Target, transcription elongation factor GreA from Synergistota: MSMQRTQHDDVILMTKEGYQKLRAELIKLRSDGRSEISKQLEEARSFGDLSENAEYHAAKEAQAKLEARIQFLESQLSKAKIIDNDQIDTSQVTLGTKVTLKDLDLNKEFTYVIVNSEETDPNNHRISVSSPVGQAIIGKAVGDEVIARAPRGIRRLKILRIEI

Starting design, a 73-residue helical minibinder: MSREERQRKLMEELKRRARELEESGELDPDEVIELFDYYLDYMDEEGRKEAAEMYKEAMARARRRQEERRRRQ

Predicted starting complex, target first:
């Protein structure tokens, strides 16, 4: 079908772990987050009839941030498509692949999992596809040498392995 | 934890580790590169810009110490 309204702008590929993490955050914000904001607003109103106090304005600002985050997560999850590991083609770096790289300047190896920006996790070596390294290696194959351009400078990298 | 909190924590950790690296005596340029590249991979664009400025200062100091070591030997 040549006309697909869900082209890459309308579908967000993510890992299962990433989806579960975002969903858990959304649930917590909808419950605990909203309850805390309601409490802050009620406490701020108790300081007087007029809404000129700093506590009230701070609570309203926090409410706006909370609701914006909730709306963002609802949008992300409604567009989410979980990557099927059984169908990942490891001939190229794609979202969800585990990529071993060699830094050609430092002569050291690093392994990352490529994920969406909301799924980054330093503890599990999950880097964003939008990061300088992620952008340089997406779509590349084992043996390719790439240049990642970051504000600190360039990094010369070689792709050693692509796996699930 | 929110994205903003995570980014702030990453910057705080980078600052702490950079200070520890400089206080350790030898300030090896390769160690500076490794430290900063690790955090840059997880930071957003604003964090990467701030870290890049810190990198320039740390690297300048590391290169000076390396040059002094070469002159002694």
């Amino acid at each position: 079908m040549s006309m697909q309204r869900t082209q890459h702008d309308d579908v967000i590929l993510m890992t299962k772990e990433g989806y579960q993490k975002l969903r858990a955050e959304l649930i917590k914000l909808r419950s605990d987050g909203r309850s805390e904001i309601s409490k802050q607003l009620e406490e701020a109103r108790s300081f007087g009839d007029l809404s000129e106090n700093a506590e009230y304005h701070a609570a309203k600002e926090a409410q706006a941030k909370l609701e914006a985050r909730i709306q963002f997560l609802e949008s992300q999850l409604s567009k989410a498509k979980i990557i099927d590991n059984d169908q990942i083609d490891t001939s190229q770096v794609t979202l969800g692949t585990k990529v071993t790289l060699k830094d050609l300047d430092l002569n050291k190896e690093f392994t990352y999992v490529i994920v969406n920006s909301e799924e980054t996790d330093p503890n599990n070596h999950r880097i964003s596809v939008s990061s300088p390294v992620g952008q340089a290696i997406i779509g590349k194959a084992v043996g390719d040498e790439v240049i990642a351009r970051a504000p600190r400078g360039i990094r010369r990298l070689k792709i050693l392995r692509i796996e699930i | 934890m929110s994205r903003e909190e995570r980014q702030r924590k990453l910057m705080e950790e980078l600052k702490r580790r950079a200070r520890e690296l400089e206080e350790s005596g030898e300030l090896d340029p390769d160690e500076v590169i490794e430290l900063f590249d690790y955090y840059l991979d997880y930071m957003d664009e604003e964090g990467r810009k701030e870290a890049a400025e810190m990198y320039k200062e740390a690297m300048a100091r590391a290169r000076r110490r390396q040059e002094e070591r070469r002159r002694r030997q």

The site runs across strands, loops and helices in the target's C-terminal region. The binder's second helix makes most of the contacts, spanning target Leu106, Lys108 and Tyr112, the stretch from Asp121 to Ile127, and the basic pair Arg152 and Arg155. Its third helix lies against target Pro132, Pro151 and Arg152, and its first reaches target Glu118. Every structure and every effect on binding here is a computational call on a predicted interface, not a measurement.

Step 1 is p.Ala52Gln, in the binder's third helix, where the alanine rests against target Pro151 and Arg152. So, the variant versus the parent sequence, meaning the best design so far: the variant is predicted to bind far more weakly. It finds no reliable docked position. Glutamine is probably too large for a space that suits a methyl group.

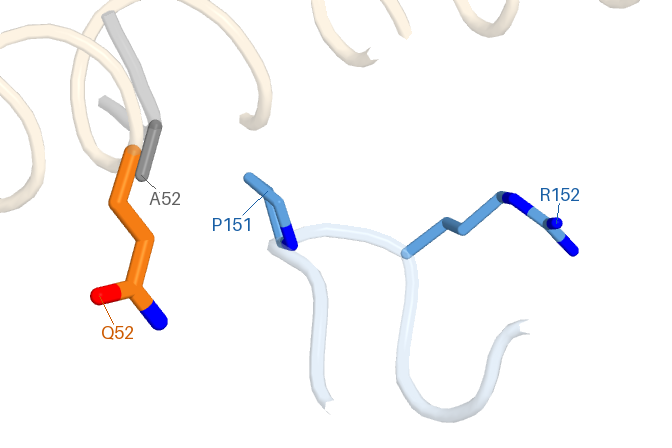
The p.Ala52Gln mutation, with the old side chain in gray, the new one in orange, and target Pro151 and Arg152 in blue. Only one of the repeated predictions is pictured each time, with dashes for its possible hydrogen bonds; only those that persist from model to model count as bonds in the text.

Step 2, p.Glu34Asp, shortens a second-helix acid that lies against target Lys108 and forms a salt bridge with it. It seems from the prediction that this variant binds more strongly than the parent sequence, and it is carried forward. Asp34 keeps the salt bridge without the packing, while binder Arg6 gains a hydrogen bond to the backbone of target Glu118. The shorter acid may hold the charge pair with less flexibility to give up.

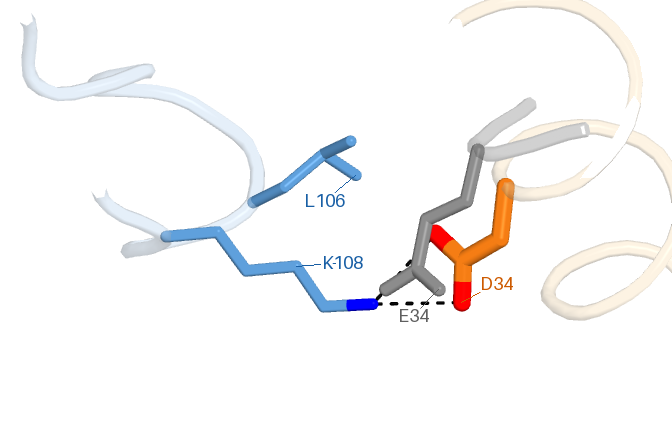
The p.Glu34Asp mutation beside target Leu106 and Lys108.

Step 3, p.Asp34Phe, puts an aromatic ring in place of that same partner of target Lys108. By the computation, the variant should bind much less tightly than the parent sequence. No dependable complex emerges. The likely cause is the loss of the charge pair, though the ring's bulk may contribute.

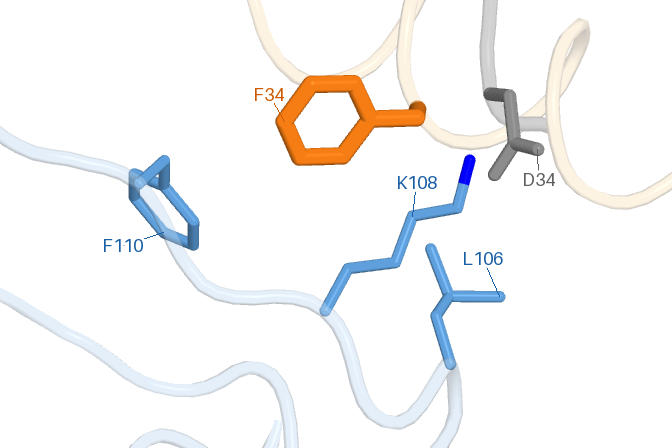
The p.Asp34Phe mutation with target Leu106, Lys108 and Phe110.

Step 4 is p.Tyr42Ser. This second-helix tyrosine nestles among target Thr120, Asp121, Pro122, His125, Arg126 and Ile127, and hydrogen-bonds to His125. Set against the parent sequence, the variant is a far weaker predicted binder. Its placement becomes uncertain. Serine retains a hydroxyl but presumably cannot cover the surface that the ring does.

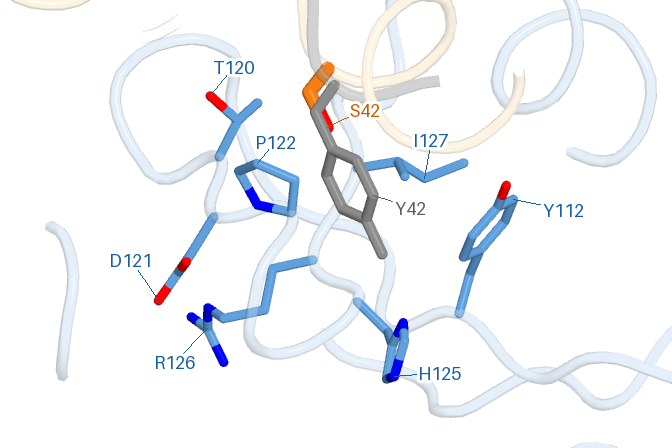
The p.Tyr42Ser mutation among target residues including Asp121, Pro122, His125 and Ile127.

Step 5, p.Ile33Leu, alters a second-helix residue that touches target Leu106 and Arg152. The modelled variant appears to bind much less strongly than the parent sequence. It has no well-defined position on the target. Since the two side chains match in size and are both hydrophobic, the location of the branch probably matters to the fit.

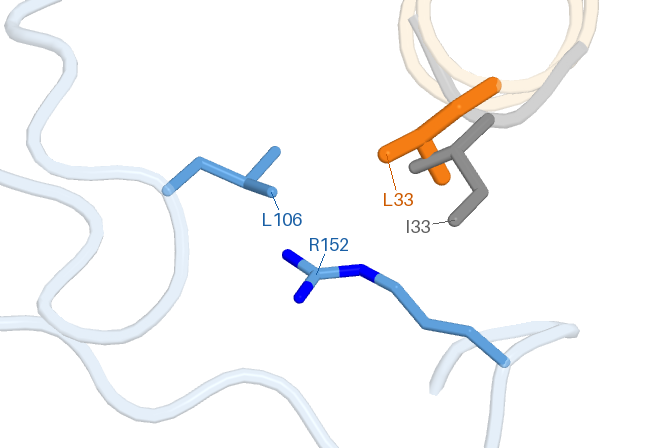
The p.Ile33Leu mutation next to target Leu106 and Arg152.

Step 6 is p.Ala52Val, at the third-helix alanine, which now contacts only target Pro151. The variant is expected to bind far less tightly than the parent sequence. The prediction cannot settle on an arrangement. With nonpolar valine faring like polar glutamine, lack of room is a likelier explanation than polarity.

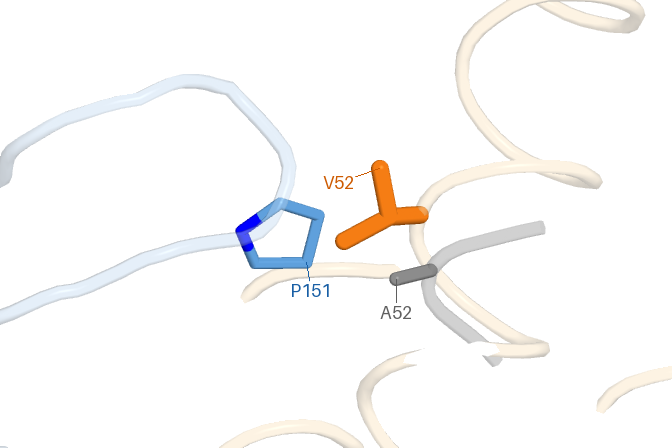
The p.Ala52Val mutation beside target Pro151.

Step 7, p.Leu40Lys, replaces a second-helix leucine that leans on target Pro151. So, lysine versus the parent sequence: computed binding is much weaker. No trustworthy contacts can be read for Lys40. A positive charge is plausibly unwelcome against this nonpolar patch, especially with target Arg155 nearby.

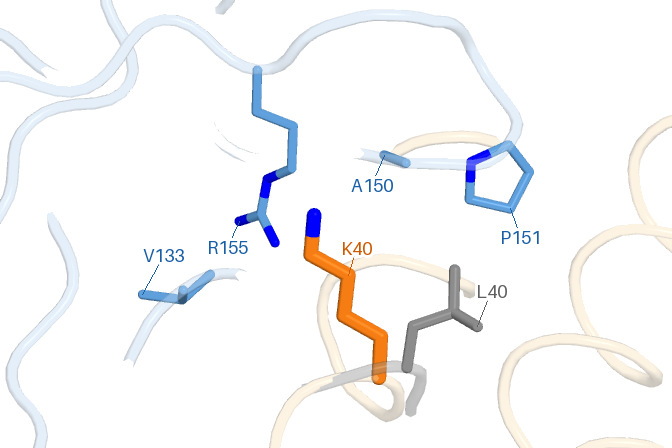
The p.Leu40Lys variant laid onto the parent's pose, with target Val133, Ala150, Pro151 and Arg155.

Step 8, p.Arg3Glu, reverses the charge of a first-helix residue that lies along target Glu118 and pairs with its carboxylate. In the prediction, this variant seems to bind far less strongly than the parent sequence. The docking becomes unreliable, probably because an attraction has turned into repulsion between acids.

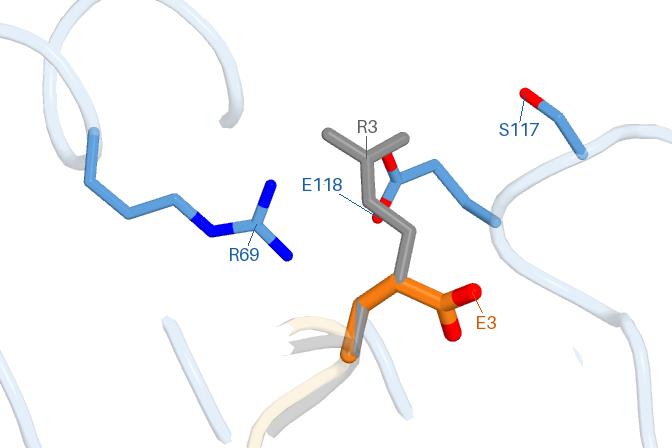
The p.Arg3Glu variant overlaid on the parent's pose, with target Arg69, Ser117 and Glu118.

Step 9 is p.Arg48Leu, in the third helix, where the arginine sits against target Pro132. As modelled, the variant should bind much less tightly than the parent sequence. It yields no convincing bound structure. Leucine can in principle pack against proline, so the arginine may supply reach or polar character that a compact hydrophobic group lacks.

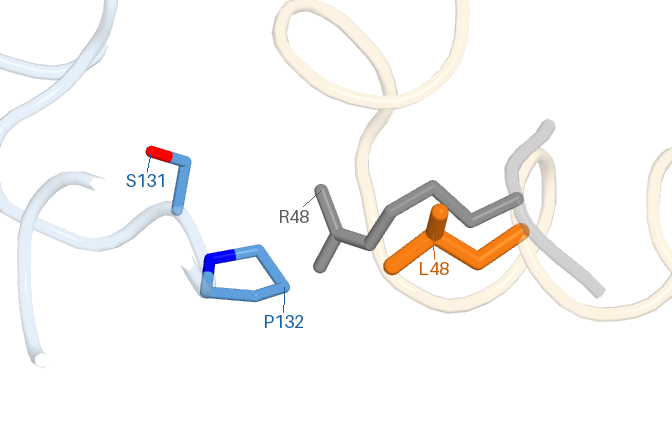
The p.Arg48Leu mutation near target Ser131 and Pro132.

Step 10, p.Asp37Glu, lengthens a second-helix acid that forms a salt bridge with target Arg152, touches target Arg155 and lies close to the like charge of target Asp103. Compared with the parent sequence, the variant has far weaker predicted binding. Its orientation on the target is unresolved. The charge is unchanged, which suggests that the carboxylate needs precise placement among these basic and acidic neighbors.

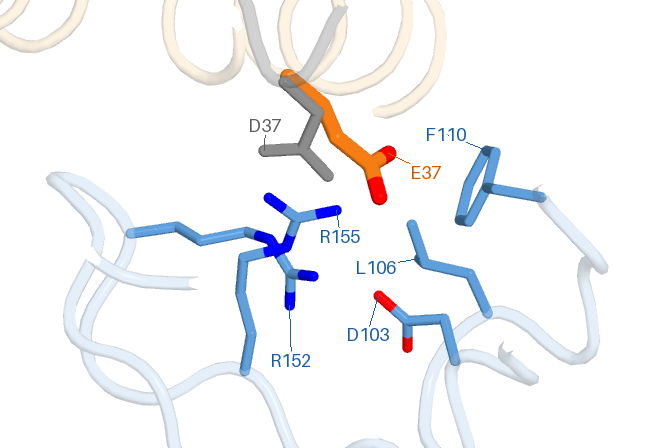
The p.Asp37Glu variant laid onto the parent's pose, with target residues including Asp103, Arg152 and Arg155.

Step 11, p.Tyr42His, exchanges the ring that covers target Thr120 to Pro122 and His125 to Ile127 and hydrogen-bonds to His125. It seems that the modelled variant binds much less strongly than the parent sequence. The complex is poorly defined. Taken with serine, histidine suggests that hydrogen-bonding ability is not enough and that this surface needs tyrosine's larger ring and reach.

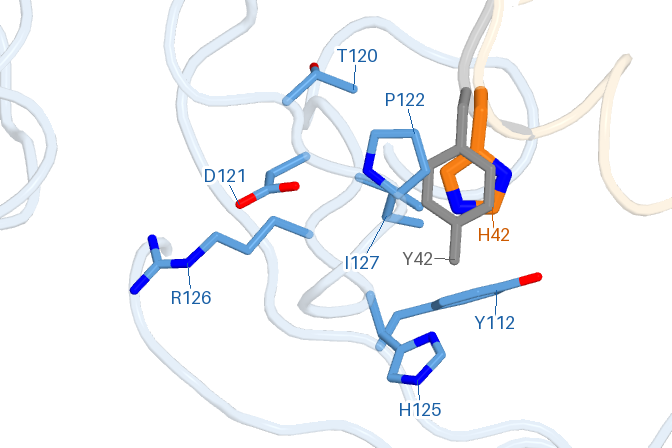
The p.Tyr42His variant overlaid on the parent's pose, with target residues including Pro122, His125 and Ile127.

Step 12, p.Arg48Lys, swaps one basic residue for another at the binder's contact with target Pro132. The variant is expected to bind far less tightly than the parent sequence. It cannot be placed with any assurance. Positive charge alone is apparently insufficient, and the shape of arginine's flat guanidinium group may matter.

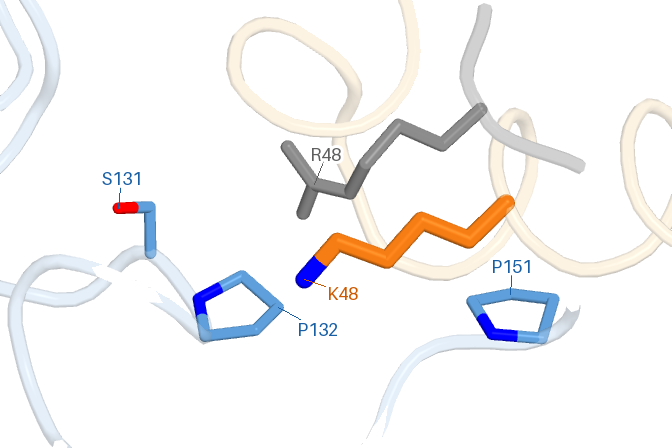
The p.Arg48Lys mutation with target Ser131, Pro132 and Pro151.

Step 13 is p.Arg48Pro, again at the third-helix arginine resting on target Pro132. So, proline versus the parent sequence: the variant is predicted to bind more weakly, though the drop is smaller than with leucine or lysine. Pro48 makes no consistent contact with the target, while binder Tyr42 picks up target Tyr112. Losing the arginine's packing may account for the decline, but the contacts do not clearly explain why a helix-disrupting residue costs less than the others.

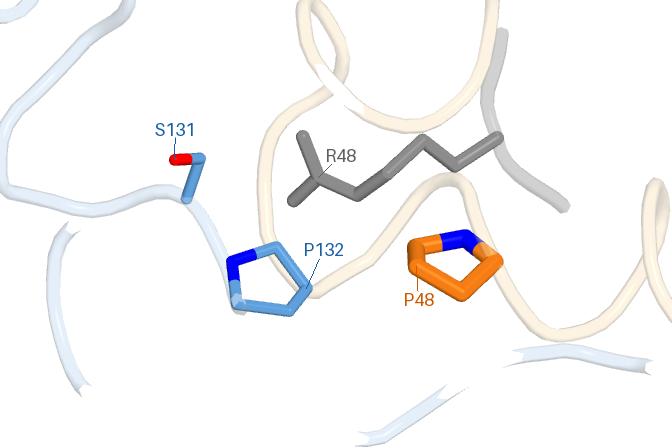
The p.Arg48Pro mutation near target Ser131 and Pro132.

Step 14 is p.Asp41Leu. This second-helix aspartate touches and hydrogen-bonds to target Tyr112, and forms a salt bridge with target Arg155. By computation, the variant appears to bind much less strongly than the parent sequence. No clear binding mode remains, probably because leucine offers no polar group where a carboxylate finds partners.

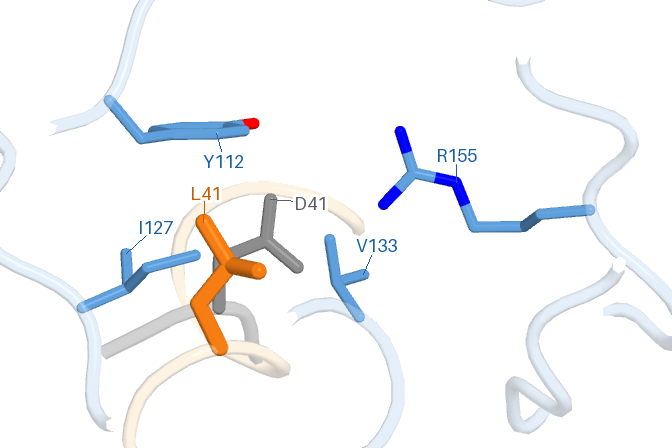
The p.Asp41Leu mutation among target Tyr112, Ile127, Val133 and Arg155.

Step 15, p.Asp41Glu, adds a methylene to the same aspartate, the partner of target Tyr112 and Arg155. According to the prediction, the variant should bind more tightly than the parent sequence, so the mutation is kept alongside Asp34. Glu41 trades its old partners for hydrogen bonds to target Ser131 and the backbone of Val133, and lies against target Pro132 and Val133. The extra length probably lets the acid reach the start of this target helix, where free backbone amides suit a negative charge. Elsewhere, binder Leu40 gains target Pro132 and Ala150, binder Arg6 loses its hydrogen bond to target Glu118, and binder Tyr42 loses its packing against target His125 and Arg126.

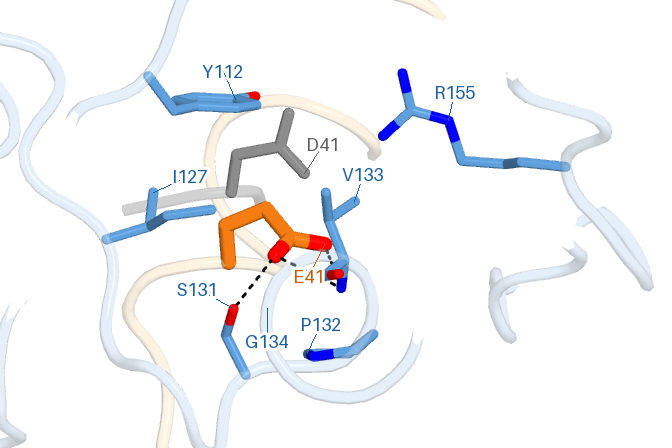
The p.Asp41Glu mutation with target residues including Tyr112, Ser131, Pro132, Val133 and Arg155.

Step 16, p.Leu40Phe, enlarges the second-helix leucine that now contacts target Pro132, Ala150 and Pro151. Against the parent sequence, the variant is computed to bind more tightly, and it is carried forward. Phe40 retains those neighbors and adds target Arg149. Binder Phe36 also meets target Pro151, and binder Tyr42 regains target Arg126. Aromatic rings stack well on prolines, so phenylalanine likely covers this nonpolar patch more fully than leucine, without the charge that lysine brings.

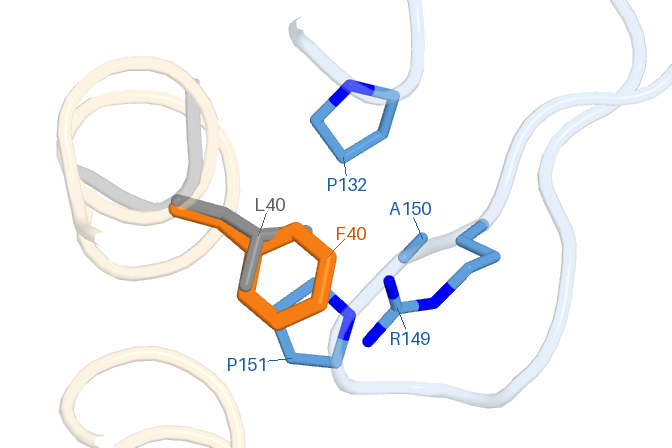
The p.Leu40Phe mutation beside target Pro132, Arg149, Ala150 and Pro151.

The best design overall is p.Glu34Asp/p.Leu40Phe/p.Asp41Glu: MSREERQRKLMEELKRRARELEESGELDPDEVIDLFDYYFEYMDEEGRKEAAEMYKEAMARARRRQEERRRRQ

It is predicted to bind far better than the starting design, and its interface is modelled with confidence. Beyond the mutated positions, binder Tyr38 lies against target Pro122 and hydrogen-bonds to its backbone, binder Glu45 forms a salt bridge with target Arg149, and binder Tyr55 rests on target Pro151 and Arg152. Some like charges remain close, with binder Arg6 near target Arg69 and binder Arg48 near target Arg149.

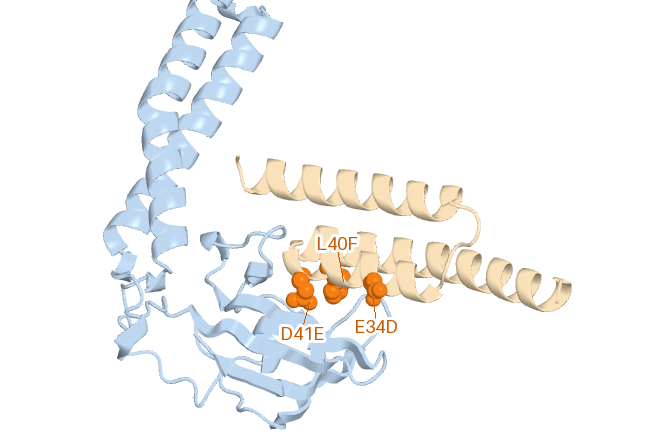
The whole final complex, with the target in pale blue, the binder in pale orange, and side chains that differ from the start as orange spheres.

For this target, the predictions favor a binder whose second helix combines acids of specific length with broad aromatic packing. They prefer aspartate at binder position 34, facing target Lys108, and at 37, facing target Arg152 and Arg155, but glutamate at 41, reaching target Ser131 and the Val133 backbone. They favor phenylalanine at 40 against target Pro132 and Pro151, tyrosine at 42 across the loop around target Pro122, and isoleucine at 33 beside target Leu106. On the flanking helices, the preferred residues are arginine at 3, opposite target Glu118, arginine at 48, over target Pro132, and a small alanine at 52.

The predictions argue against replacing the acids at binder positions 34 and 41 with hydrophobic residues, placing a positive charge at 40, reversing the charge at 3, shrinking 42 or enlarging 52. They also disfavor the seemingly conservative leucine at 33, glutamate at 37 and lysine at 48, where side-chain length and shape appear to count as much as chemical class.